The target is the molecular chaperone DnaJ from Bacteroidales.

Target sequence: MNLVKSIFRHFRRKRILDCEDCNNVVNSIAKAKSLHKRLIVLSHPDKNPNKIELATKISESINENRYNYKELLKLEQQIKNELL

Starting minibinder sequence: SLKALRRAKLKRIKKKLLPIFRKQIEKMYAEGGNEIDIDEIVAQFPEDERELVREAALALQNAIKQFAGLSPKTKLKKLLISAEMIGDLFFDQ

This is the structural model for those sequences.
Amino acid sequence: MNLVKSIFRHFRRKRILDCEDCNNVVNSIAKAKSLHKRLIVLSHPDKNPNKIELATKISESINENRYNYKELLKLEQQIKNELL
Amino acid sequence: SLKALRRAKLKRIKKKLLPIFRKQIEKMYAEGGNEIDIDEIVAQFPEDERELVREAALALQNAIKQFAGLSPKTKLKKLLISAEMIGDLFFDQ
């Protein structure tokens, strides 16, 4: 019984550690979550009164790509070029 | 404390959500698709929990997209692991 439980925990732990792709995906989601919060504040139409239509469109794109880190990085560059 | 109550609530949401995620992944494979039904997942939770549950479900859908090129067996294994890790990310605070 105890030996069987020890072997099971060993294989489960090893499986988690061996999933580098899983770690990369979840880490990317965490980065996107943080970036999204920052970008949605910067792109808000209230903070960009001279470009309300553009700011609204960018904010919509940010929300559509909430967990897509690569797209959020592109949107960050667009904010810097066109709103700031 | 309010922090302990919040933490207990998040653990309860995770405990309910992870089996739902597993069922959605299995349904997706049975139907041959690459999308989970986020509205169906969210509808199983009280209104004050739905935004956070929706965010976690969207994260799982993103993981599904990132594994789209893998063999079905490898993708299923990685999705089940990733779903548990997403649950930890959103609800172990």

All structures and binding effects described here are computed predictions, and none has been measured.

What happens when the binder's helix 3 takes the mutation L58G?

Result: Predicted binding is weaker than for the parent, meaning the best design so far, which here is the starting sequence. L58 rests against the target's Y67, and with glycine the binder has no reliably modelled position on the target. Glycine removes the side chain and tends to loosen helices, and either effect could account for the loss. The mutation is dropped.

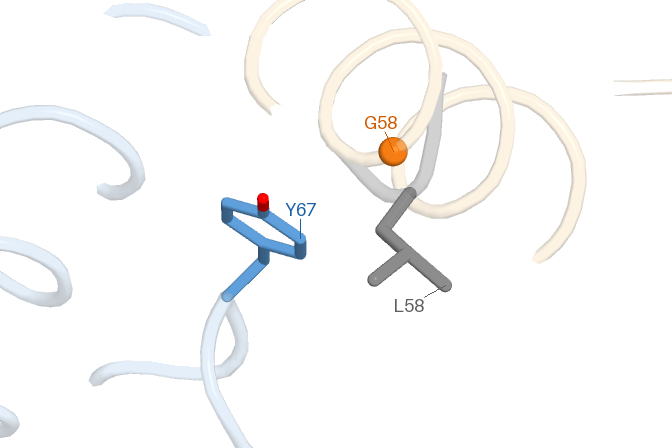
L58G beside the target's Y67, with the old side chain in gray, the new residue in orange and the target's residue in blue. Dashes in these pictures mark polar contacts in a single prediction; the discussion ignores those that don't recur across predictions.

How does the binder fare with A59M, one position along helix 3?

Result: It is predicted to bind much more weakly, so the parent stays. The methyl group of A59 lies against the target's I29, while the methionine variant yields no trustworthy arrangement of the complex. Both side chains are nonpolar, which points to methionine's greater length as the likely problem.

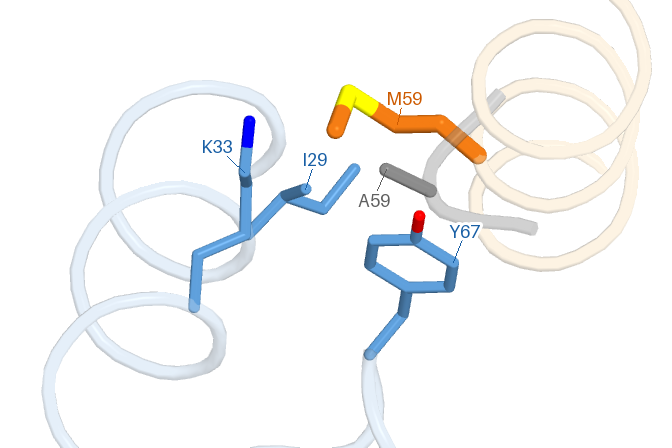
A59M with the target's I29, K33 and Y67.

What does F90Y do in helix 4?

Result: The modelled interaction gets much weaker, and phenylalanine is retained. The binder's F90 sits against the target's K33 and Y67, but where the tyrosine variant would dock is uncertain. Tyrosine adds only a hydroxyl group, so the site may lack either the room or a hydrogen-bonding partner for it.

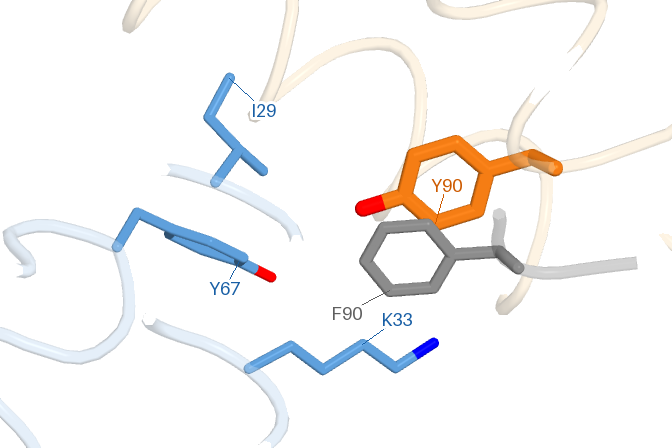
F90Y among the target's I29, K33 and Y67.

What follows when A59E puts an acidic side chain into helix 3?

Result: This step is predicted to be severely damaging and is not carried forward. Alanine makes a compact, nonpolar contact with the target's I29. Glutamate would bring both bulk and a charge that is costly to shield from water, although that remains an inference because the variant cannot be placed with confidence.

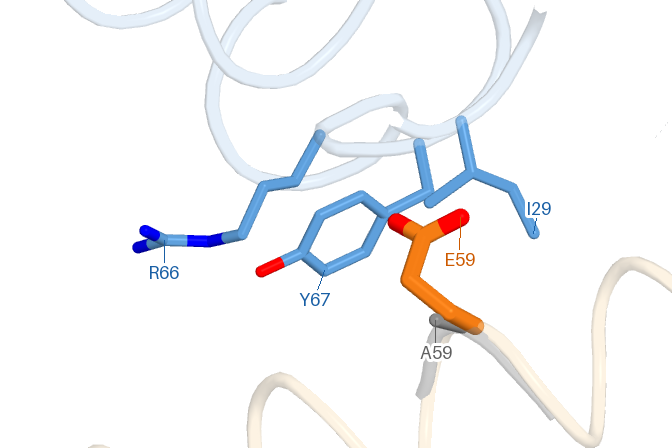
A59E laid onto the parent's pose, with the target's I29, R66 and Y67.

How does a branched hydrocarbon, A59I, behave at that position?

Result: Predicted binding is far weaker, and A59 remains. Isoleucine is a natural chemical match for the target's I29, which the alanine touches, yet no dependable complex emerges. It branches close to the backbone and probably needs more space than the two proteins leave here.

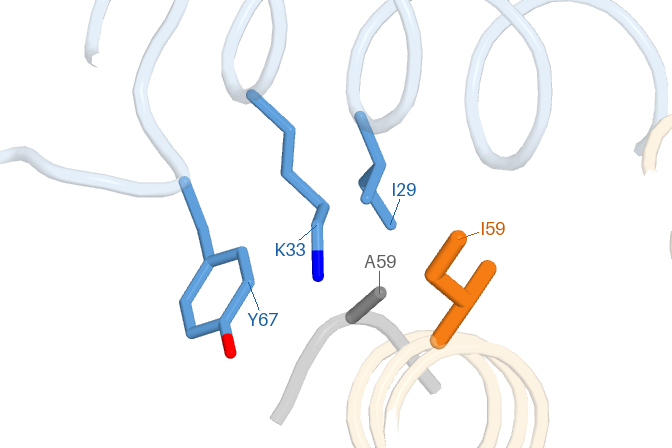
A59I next to the target's I29, K33 and Y67.

What is the effect of exchanging an acid for its amide in helix 3, with E55Q?

Result: The variant is predicted to bind far more weakly and is set aside. The binder's E55 forms a salt bridge with the target's R66, whereas the binding mode with glutamine is unresolved. Since glutamine has nearly the same size and shape, the negative charge appears to be what matters.

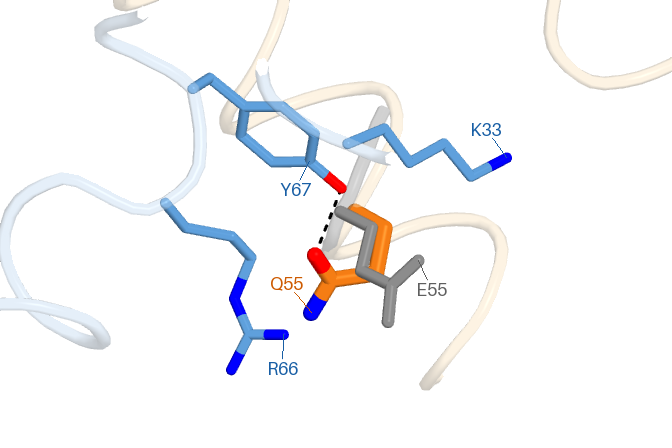
E55Q with the target's K33, R66 and Y67.

What comes of M85Q in helix 4?

Result: Predicted binding is stronger, and this variant becomes the parent. M85 lies against the target's C22, N23 and V26. Glutamine, of similar length, keeps the packing with C22 and V26 and offers its amide to N23 in a hydrogen bond. Elsewhere, the binder's Q66 gains a hydrogen bond to the target's S28, while the binder's E84 loses its salt bridge to the target's R12. Glutamine seems to suit this partly polar patch, but with several contacts shifting, the gain cannot be assigned to any one bond.

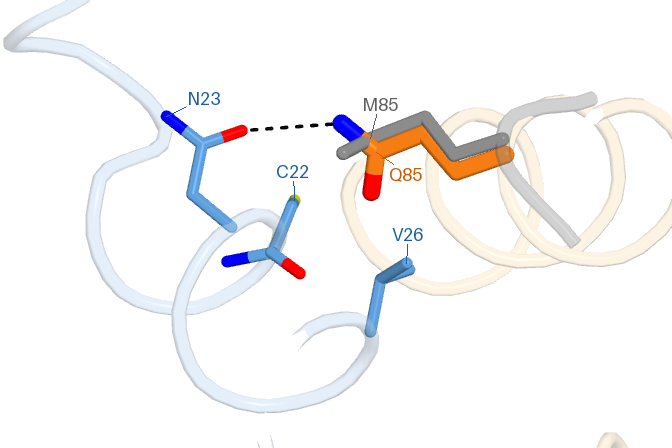
M85Q beside the target's C22, N23 and V26.

With Q85 in place, how does helix 4 respond to S82W?

Result: The modelled interaction becomes far weaker, so serine stays. The binder's S82 only grazes the target's C22 and V26, and the tryptophan variant finds no well-defined position on the target. A light contact need not mean there is a cavity to fill, and the large indole ring may push the surfaces apart.

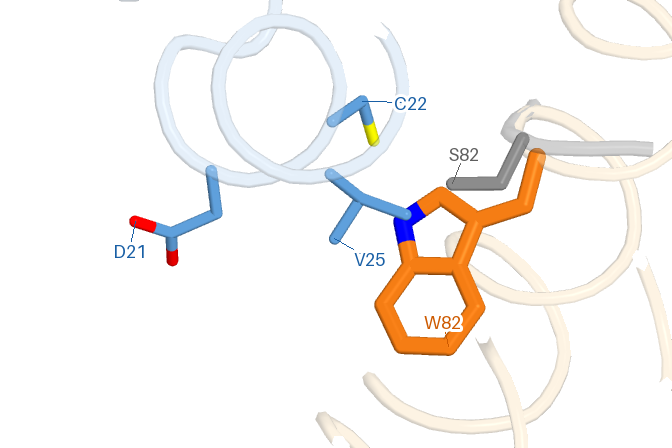
S82W with the target's D21, C22 and V25.

What does A59E do in the parent that carries Q85?

Result: It is again predicted to be highly damaging, and the parent is unchanged. A59 now touches the target's Y67 as well as I29, and glutamate once more leaves the complex uncertain. The same outcome in both backgrounds suggests a local mismatch that the change in helix 4 does not relieve.

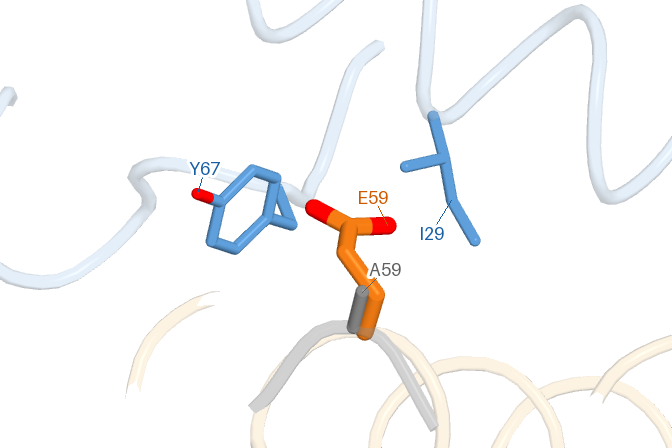
A59E overlaid on the parent's pose, with the target's I29 and Y67.

How does an aromatic ring fare there, as A59Y?

Result: This design is predicted to bind much more weakly and is discarded. In principle a tyrosine could cover the target's I29 and stack with its Y67, both neighbours of the alanine. No credible bound structure supports that picture, however, and crowding is again the simplest reading.

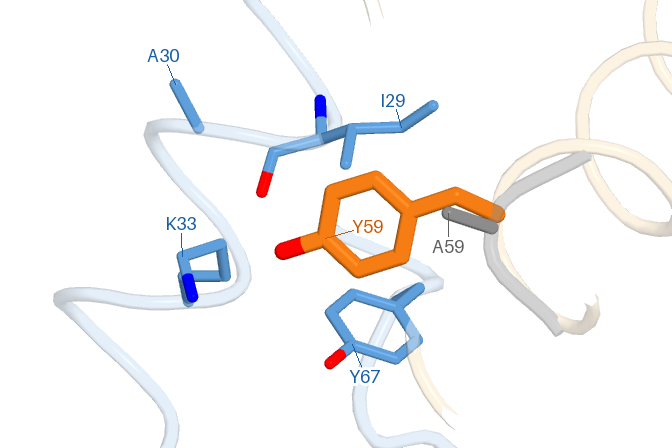
A59Y placed on the parent's pose, with the target's I29, A30, K33 and Y67.

What happens with E55W in helix 3?

Result: Predicted binding is much weaker, and E55 is kept. Tryptophan cannot replace the salt bridge to the target's R66, and the variant's own contacts are too uncertain to describe. Aromatic rings can stack on arginine, but this step and E55Q together suggest that the site depends on an opposite charge.

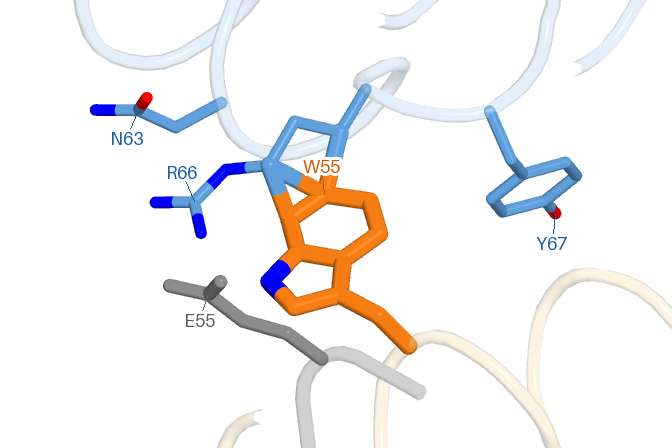
E55W near the target's N63, R66 and Y67.

What is the outcome of F67S in the binder's helix 3?

Result: The mutation is predicted to be very damaging and is left behind. The binder's F67 spreads across the target's D21, C22 and V25, and with serine the model settles on no clear binding mode. A short, polar side chain presumably leaves bare the surface that the ring covers.

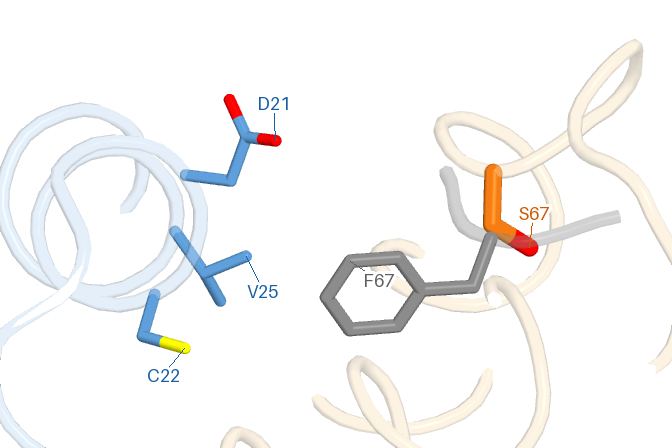
The binder's F67S with the target's D21, C22 and V25.

How does N62E, also in helix 3, change things?

Result: The variant is predicted to bind more tightly, making N62E/M85Q the parent. N62 leans on the target's Y67 and forms a hydrogen bond to its backbone. Glutamate gives up that bond, stays against Y67 and also reaches the target's N68. Its extra length may let it fit this target loop better, so losing a hydrogen bond need not be a net cost.

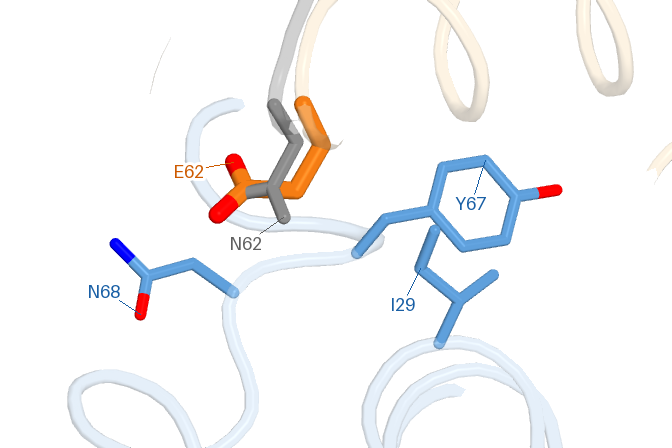
N62E alongside the target's I29, Y67 and N68.

What does I86H bring to helix 4?

Result: The modelled interaction weakens sharply, and isoleucine stays. Like A59, the binder's I86 meets the target's I29, while the histidine variant cannot be reliably positioned. A flat, polar imidazole is probably a poor substitute in a contact between hydrocarbon side chains.

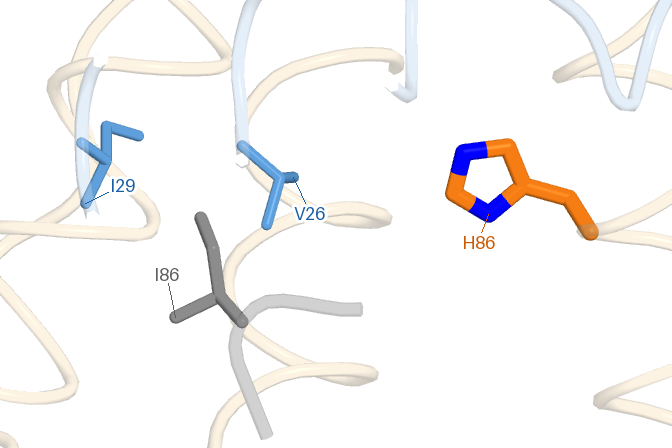
I86H superimposed on the parent's pose, with the target's V26 and I29.

What happens when helix 3 takes a tryptophan through A59W?

Result: Predicted binding is far weaker, so the parent keeps A59. Where alanine touches the target's I29 and Y67, tryptophan also reaches V26 and A30. Nearby, the binder's E55 gains packing and a hydrogen bond with the target's Y67, and its E62 meets the target's I29. Helix 4 loses ground, however: its Q85, L89 and F90 part from the target's V26, A30 and K33, respectively. The ring appears to win its contacts by displacing that helix, in keeping with the poor showing of every larger residue tried here.

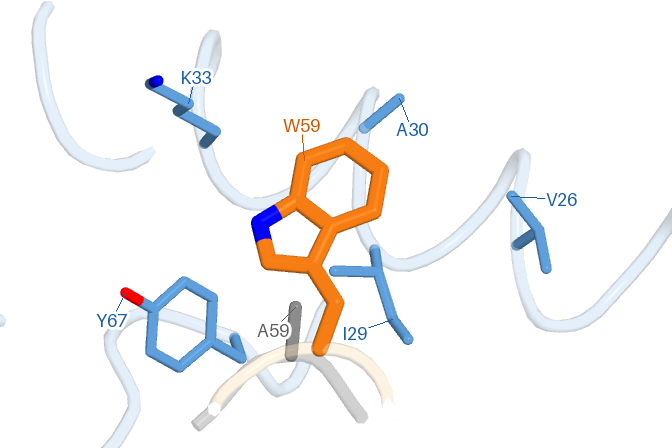
A59W amid the target's V26, I29, A30, K33 and Y67.

What is the effect of K77L in helix 4?

Result: It is predicted to be tolerated, with binding about the same, and the parent is not replaced. Neither lysine nor leucine keeps up a contact with the target, which probably explains why trading a charge for a nonpolar group matters so little here.

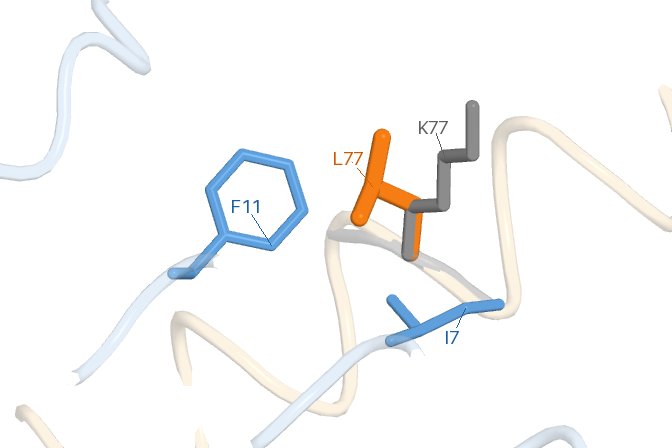
K77L with the parent binder laid onto the new pose, showing the target's I7 and F11.

How does the binder do with F90L in helix 4?

Result: It is predicted to bind more weakly, and F90 is retained. Leucine preserves the contact with the target's K33 but loses the one that phenylalanine makes with the target's Y67. Taken with F90Y, this suggests that the site prefers a plain aromatic ring, long enough to span both residues and without a polar tip.

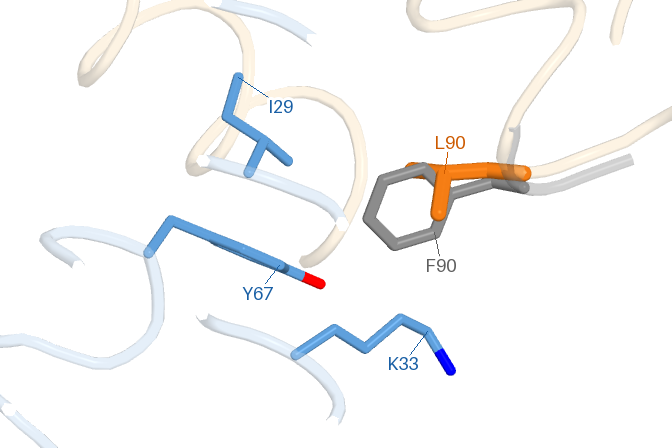
F90L beside the target's I29, K33 and Y67.

What follows from K65R, a swap of basic residues in helix 3?

Result: This step is predicted to be advantageous, and R65 joins the parent. K65 has no lasting contact with the target, and arginine only brushes the target's N68. Its broader charged group may help at the edge of the site, but so faint a contact does not really explain the gain.

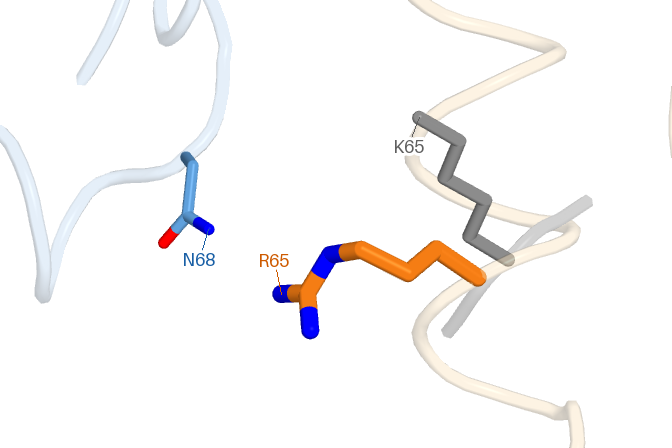
K65R near the target's N68.

What does returning to methionine in helix 4, Q85M, do in this parent?

Result: Predicted binding is essentially unchanged, and Q85 stays. Methionine lies against the target's C22, N23 and V26 without glutamine's hydrogen bond to N23. Meanwhile the binder's E62 picks up the target's I29, and the binder's F67 loses the target's C22. Glutamine's earlier advantage therefore seems to depend on the surrounding sequence, and its hydrogen bond looks dispensable once E62 and R65 are present.

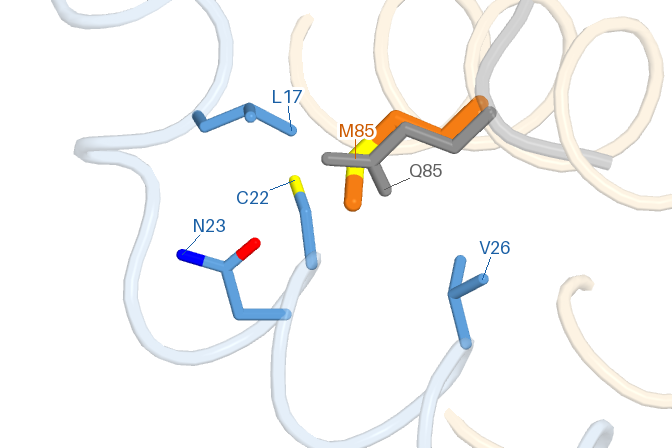
Q85M with the target's L17, C22, N23 and V26.

Which design ranks highest overall?

It is N62E/K65R/M85Q, which is predicted to bind far more tightly than the starting design and has a confidently modelled interface.

Its sequence: SLKALRRAKLKRIKKKLLPIFRKQIEKMYAEGGNEIDIDEIVAQFPEDERELVREAALALQEAIRQFAGLSPKTKLKKLLISAEQIGDLFFDQ

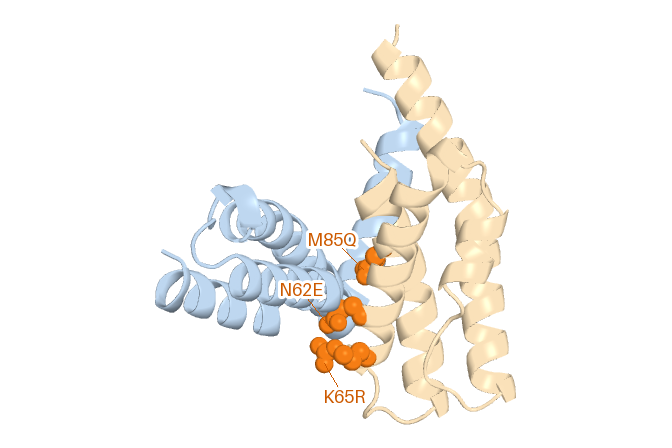
The whole final complex, with the target in pale blue, the binder in pale orange and the side chains of N62E/K65R/M85Q as orange spheres.

What does this target want from a binder?

The predictions favor a close nonpolar fit of binder helices 3 and 4 around the target's I29 and Y67. On the binder, that means leucine at 58, a small alanine at 59, isoleucine at 86 and phenylalanine at 90, with another phenylalanine at 67 covering the target's D21, C22 and V25.

Around this core, they favor a negative charge at binder position 55 to pair with the target's R66, glutamate at 62 against the target's Y67 and N68, and arginine at 65. With those present, either glutamine or methionine serves at 85. The final model also pairs the binder's K78 and E84 with the target's D21 and R15 in salt bridges, and rests the binder's I81 on the target's C19 and C22 and the binder's L89 on the target's A30. The binder's Q66 meets the target's V25 and S28. No step tests these supporting positions.

The changes to avoid, according to the predictions, are enlarging A59, putting a bulky ring at 82, removing the charge at 55, cutting back the side chains at 58, 67 or 90, and adding polarity at 86 or 90.